Engineer: The binder covers a helix and a neighboring strand on an HPr domain-containing protein from unclassified Candidatus Rokubacteria.

The target, possibly one domain of that protein: MTARELVVPAPPEDVLPRAALALRRLGARLTRYDAGEGALEARAGRRVLPVVVRLRAVAEGSATRVTIASDTRDWRAIVRQLAAELVGAEWT

The starting 89-residue minibinder: MLSFEELKAEALQIFVDALELIEGENLSPKERAERIKEIIKEKYGKRVKEIMKELRELVKSGEISESDLKDLKEEQHKLFVSERRRRAQ

In silico complex, binder last:
């Protein structure tokens, strides 16, 4: 399992839609969303054995701790790219 | 039939699809929020109606409550509020 953790200076309600947009741009389709749990899941790849990317966003004060995981090492680049998008985003 | 979490994901997918359609437009945050609403109505209105119908079926069956549906509507509203206040400067 491939995982990354980061902290972004924004509340979860701002982080989750931005993460969803980044996932869409990386070619994933959203399959599960739970704002209360801060959970977002997306499916990438094709047809038979899709790779699942999972994101958890937990509030830490005025910031959010984000955990991004994938169930295979083949998607390490996607996890890294999603993390980079969130670190590089302009938050206010 | 989609689960509550899957229907919520469908709704979020529509929002981010609309966001992608306006990327590159030079709009203020307030204009972005209004533009997203227009696009959702124009291009995704049928899909939104289908999602709402399935949500009402889940309420009727008791799988979710009216409170769960209210919370989802509040979550959706927060998406537009977030866009309206996102980075003014």
């Amino acid at each position: 399992m491939t995982a990354r953790e980061l902290v972004v200076p924004a509340p979860p309600e701002d982080v989750l839609p931005r993460a969803a947009l980044a996932l869409r741009r990386l070619g994933a389709r959203l399959t599960r969303y739970d704002a209360g749990e801060g959970a977002l899941e997306a499916r990438a790849g094709r047809r038979v054995l899709p790779v699942v990317v999972r994101l958890r966003a937990v509030a830490e004060g005025s910031a959010t701790r984000v955990t991004i995981a994938s169930d295979t090492r083949d998607w390490r680049a996607i996890v890294r790219q999603l993390a980079a998008e969130l670190v590089g985003a302009e938050w206010t | 039939m989609l689960s509550f979490e899957e229907l919520k994901a469908e709704a979020l997918q529509i929002f981010v699809d609309a966001l992608e359609l306006i990327e590159g437009e030079n709009l203020s945050p307030k204009e972005r929020a209004e533009r997203i609403k227009e696009i959702i109505k124009e291009k995704y209105g049928k899909r939104v109606k289908e999602i709402m119908k399935e949500l009402r079926e889940l309420v009727k069956s008791g799988e979710i409550s009216e409170s769960d549906l209210k919370d989802l509507k509040e979550e959706q509203h927060k998406l537009f509020v977030s866009e309206r206040r996102r980075r003014a400067q």

Analyst: Every structure and outcome here is computed, so treat each as plausible but unconfirmed by measurement. Each step mutates the binder and is compared with the baseline, the best design so far.

Engineer: E75, on binder helix 3, grazes target Y33 and A35. What does E75L do?

Analyst: Predicted affinity falls sharply. The binder has no reliable placement, so the contacts offer no explanation, though the acidic group may matter.

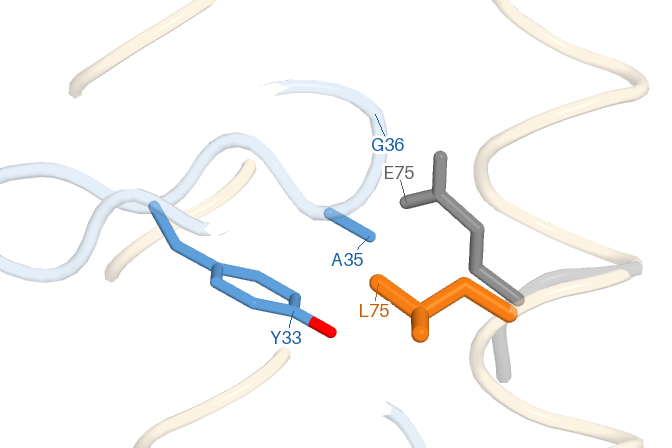
E75L overlaid on the baseline near target Y33, A35 and G36, with the old side chain gray, the new orange and target residues blue. Dashes in these pictures mark polar contacts in a single prediction; only those that persist from model to model count as bonds in the text.

Engineer: A9, on helix 1, rests against target L30, T31 and R32. What about A9K?

Analyst: It is computed to be highly unfavorable, with no dependable binding position. Lysine probably cannot fit where alanine meets the strand.

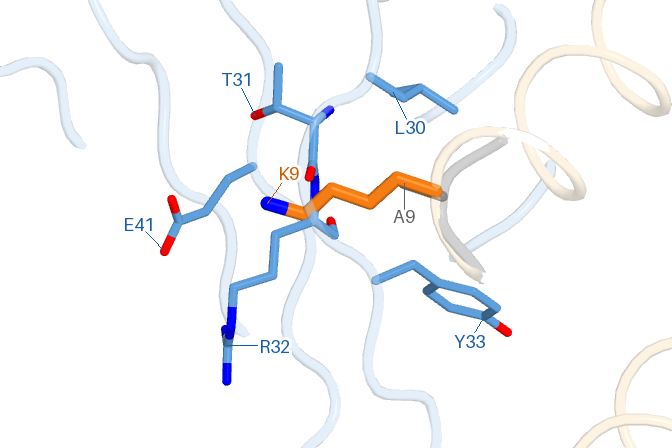
A9K overlaid near target L30, T31, R32, Y33 and E41.

Engineer: And L12T with Q13L? Binder L12 touches target A20, L30 and Y33, while Q13 touches target R29 and hydrogen-bonds to the L30 backbone.

Analyst: The pair is predicted to weaken binding. The binder shifts: threonine keeps only Y33, and the new leucine meets target A20, L21, R24 and L30. Lost packing or the lost hydrogen bond could be responsible.

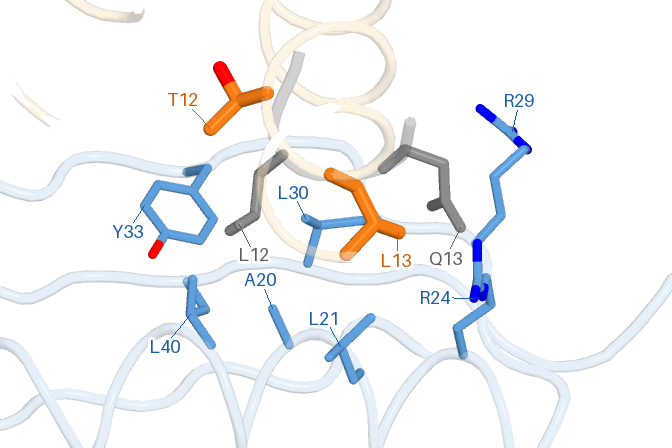
L12T and Q13L with target A20, L21, R24, R29, L30, Y33 and L40.

Engineer: The binder's own L21 has no consistent target contact. How does L21D fare?

Analyst: Predicted affinity rises, and L21D joins the baseline. Aspartate has no consistent partner either, so contacts don't explain the gain.

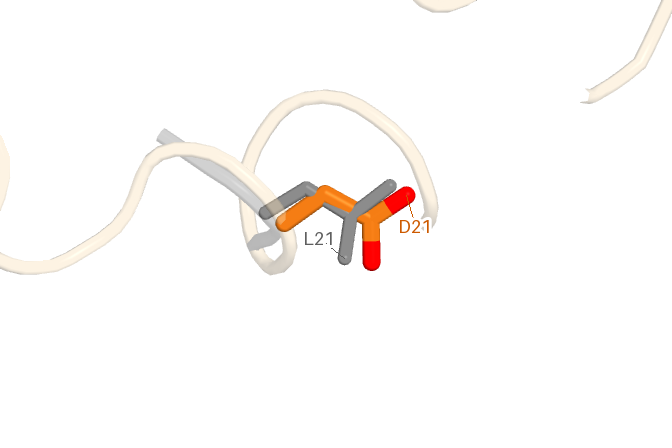
L21D on the binder.

Engineer: Binder D17 forms a salt bridge with target R24. What happens with D17Q?

Analyst: It is predicted to weaken binding greatly. Glutamine still touches R24, but the bridge is gone, as is one between binder E10 and target R29. Negative charge seems important beside these arginines.

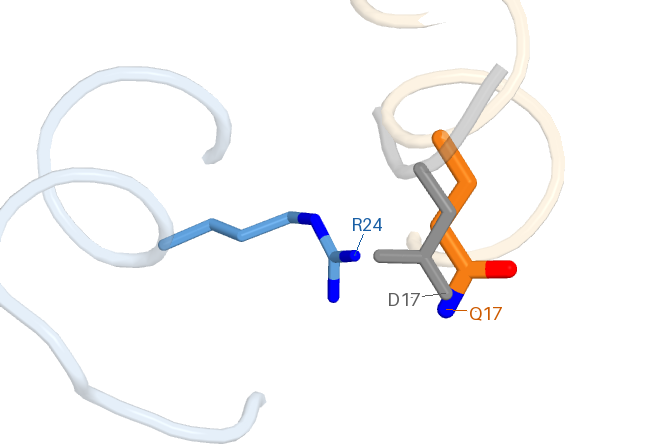
D17Q with target R24.

Engineer: Binder E23 pairs with target R25. What about E23Q?

Analyst: Predicted affinity holds about level, and the baseline stays. Glutamine only brushes R25, suggesting that this salt bridge contributes little.

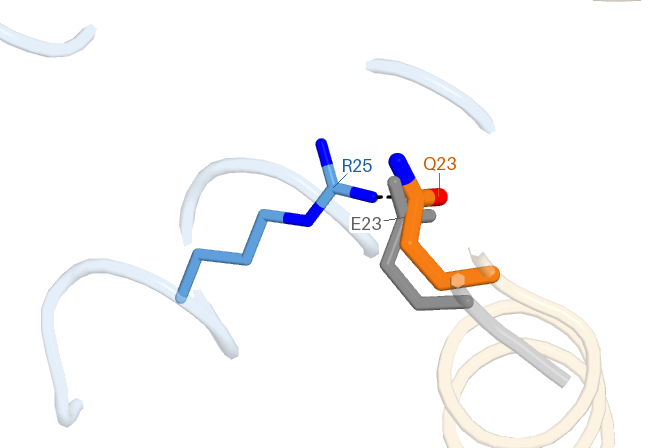
E23Q with target R25.

Engineer: What of R86M with R87W, on helix 3? Binder R86 sits near the like-charged target R18, and R87 grazes target T92.

Analyst: The pair is computed to be roughly neutral and is not kept. Methionine lies against target D14 and W91, while the new tryptophan finds no lasting partner. Any relief from repulsion may be small or offset.

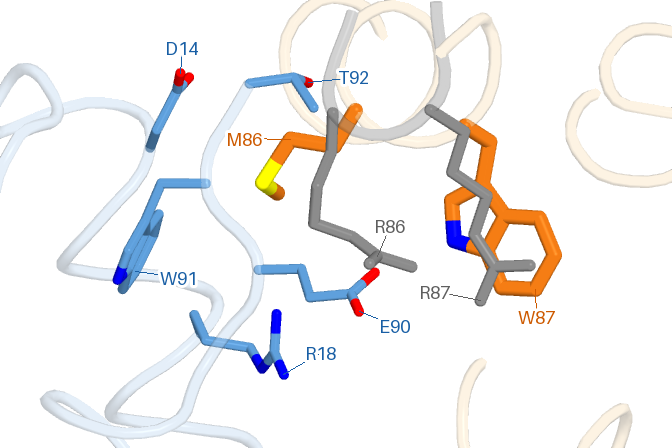
R86M and R87W with target D14, R18, E90, W91 and T92.

Engineer: Suppose A9K comes with R47P. Binder A9 meets the target strand, and R47, on helix 2, lies near positively charged target R29.

Analyst: Predicted affinity falls steeply, and the binder's placement is uncertain. Proline may disrupt the helix, but A9K does similar damage alone, so the effect of R47P is unknown.

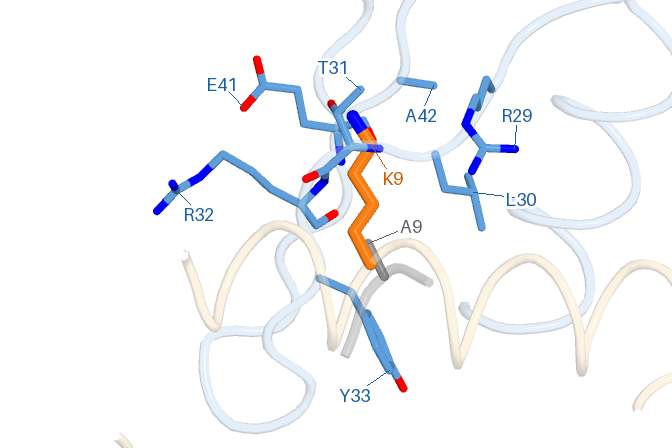
A9K overlaid near target R29, L30, T31, R32, Y33, E41 and A42.

Engineer: Binder Q13 hydrogen-bonds to the backbone of target L30. What does Q13E do?

Analyst: It is computed to be strongly unfavorable. The binder shifts, and glutamate merely skims target R24 and R29. Glutamine's amide can donate a hydrogen bond, which neither glutamate nor the earlier leucine side chain can, and that may explain both results.

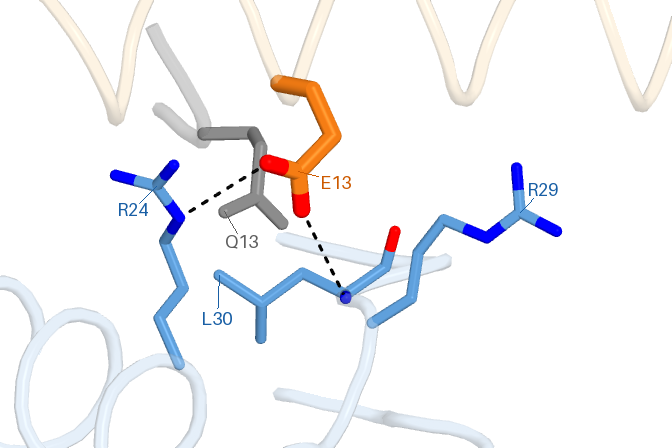
Q13E with target R24, R29 and L30.

Engineer: In this baseline, binder E75 rests on target A35. And E75D?

Analyst: That mutation is predicted to strengthen binding and is carried forward. Aspartate keeps the A35 contact. Unlike leucine, it preserves the charge, and its shorter reach may fit better.

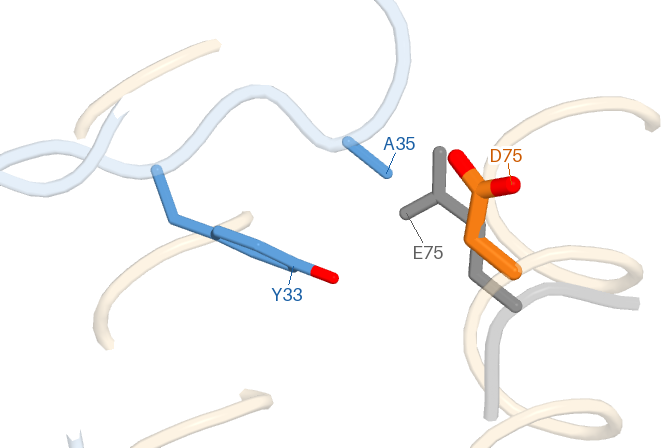
E75D with target Y33 and A35.

Engineer: R85, on binder helix 3, makes a salt bridge with target D14. What follows from R85E?

Analyst: Predicted affinity falls a long way. Glutamate has no stable target contact, and binder R86 stops leaning on target R18. The reversal probably turns attraction to D14 into repulsion.

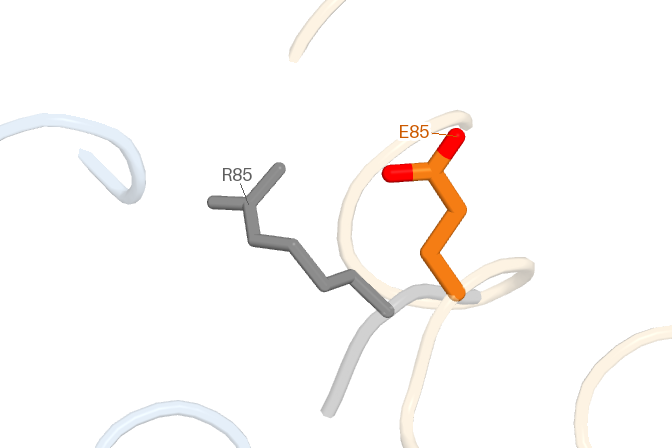
R85E, with the baseline binder overlaid on the variant.

Engineer: Binder V16 nestles among target A20, L21 and R24. How about V16F?

Analyst: It is predicted to weaken binding severely. The ring also reaches target L30 and Y33, but the binder moves, and its A9 leaves target L30 and T31. The added bulk likely pries helix 1 out of place.

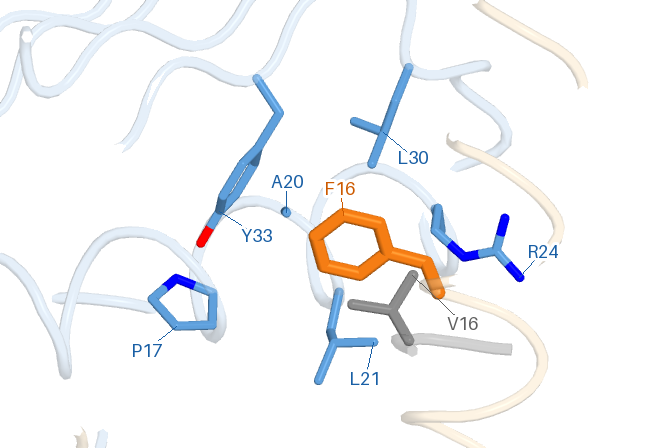
V16F with target P17, A20, L21, R24, L30 and Y33.

Engineer: Neither I36, on binder helix 2, nor E74, on helix 3, consistently touches the target. What about I36A with E74K?

Analyst: Together they are computed to be favorable, and both enter the baseline. Neither new residue gains a steady contact. Elsewhere, binder R86 meets target R25, R47 moves away from target R29, and A9 loses target R32. Less repulsion at R29 might help, but neither mutation can be credited alone.

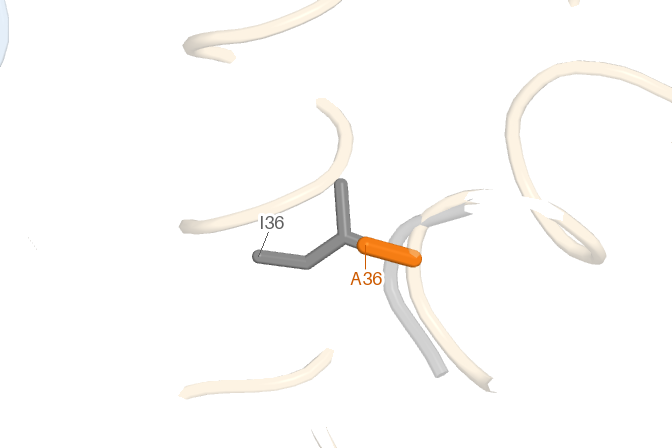
I36A, with the baseline binder overlaid on the variant.

Engineer: V59, on binder helix 2, also lacks a regular target partner. And V59L?

Analyst: Predicted affinity is essentially unchanged, so valine stays. Leucine likewise remains off the interface, where a similar hydrophobic side chain seems tolerated.

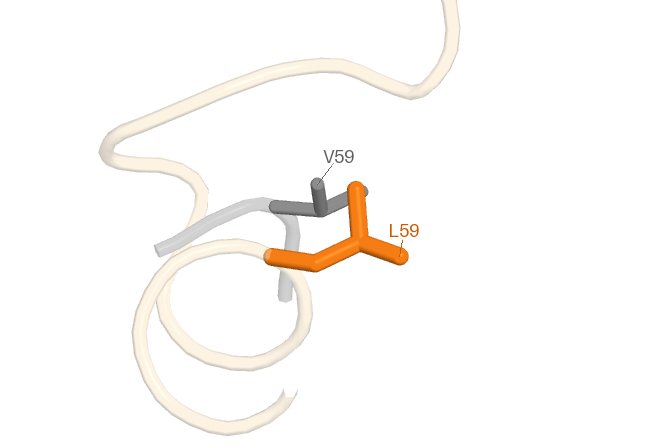
V59L on the binder.

Engineer: Binder E83 lightly touches target L21 and R25. What does E83H bring?

Analyst: It is computed to be unfavorable. Histidine settles on target L21 while binder L79 loses that contact, and a new bridge from binder K78 to target D14 apparently doesn't compensate. Displacing leucine or removing an acid near R25 may be the cost.

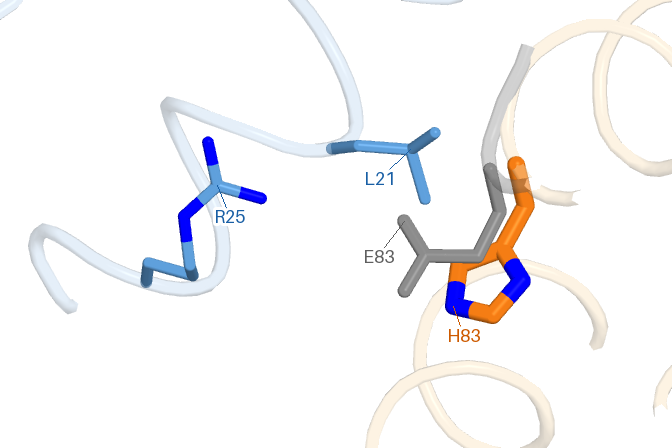
E83H with target L21 and R25.

Engineer: Binder S82 sits against target P17 and hydrogen-bonds to the R18 backbone. What about S82A?

Analyst: It is computed to make little difference, and serine stays. Alanine retains P17, and binder Q89 gains a hydrogen bond to target R18, perhaps offsetting the lost one.

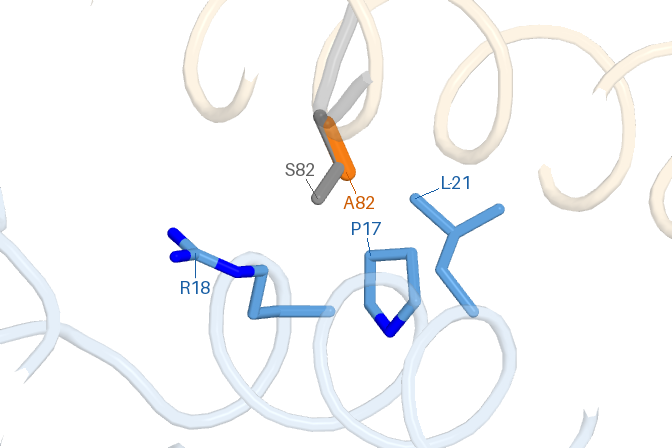
S82A with target P17, R18 and L21.

Engineer: Which design comes out best?

Analyst: The one carrying L21D, I36A, E74K and E75D, whose predicted affinity is far above the start's: MLSFEELKAEALQIFVDALEDIEGENLSPKERAERAKEIIKEKYGKRVKEIMKELRELVKSGEISESDLKDLKKDQHKLFVSERRRRAQ

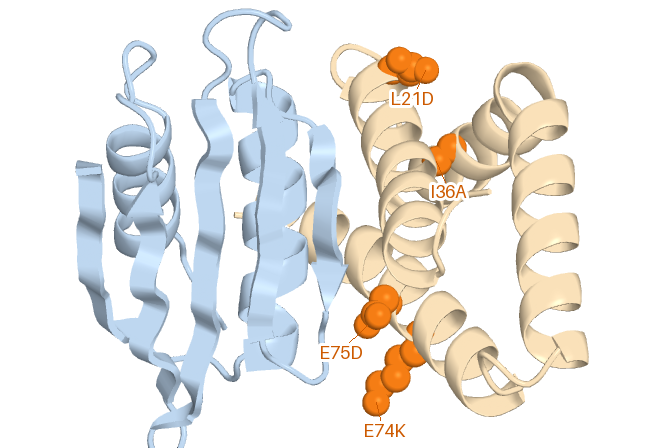
The final complex, with the target pale blue, the binder pale orange and the changed side chains as orange spheres.

Engineer: So what does this target want from a binder?

Analyst: On binder helix 1, the predictions favor a small A9 against the target strand, a compact hydrophobic V16 against target L21 and R24, an amide at Q13 for the target L30 backbone, and an acidic D17 for target R24 and R29. Binder L12 covers target Y33, though its contribution is never isolated.

On helix 3, they favor a short acid, D75, near target Y33, and a positive R85 opposite target D14. Hydrophobic L79 covers target P17 and L21 but is never mutated. Binder E23 and S82 appear more forgiving, and mutations off the interface can help.

The predictions argue against bulk at binder positions 9 and 16, losing the hydrogen bond donor at 13, neutralizing 17, leucine at 75, histidine at 83 and reversing the charge at 85.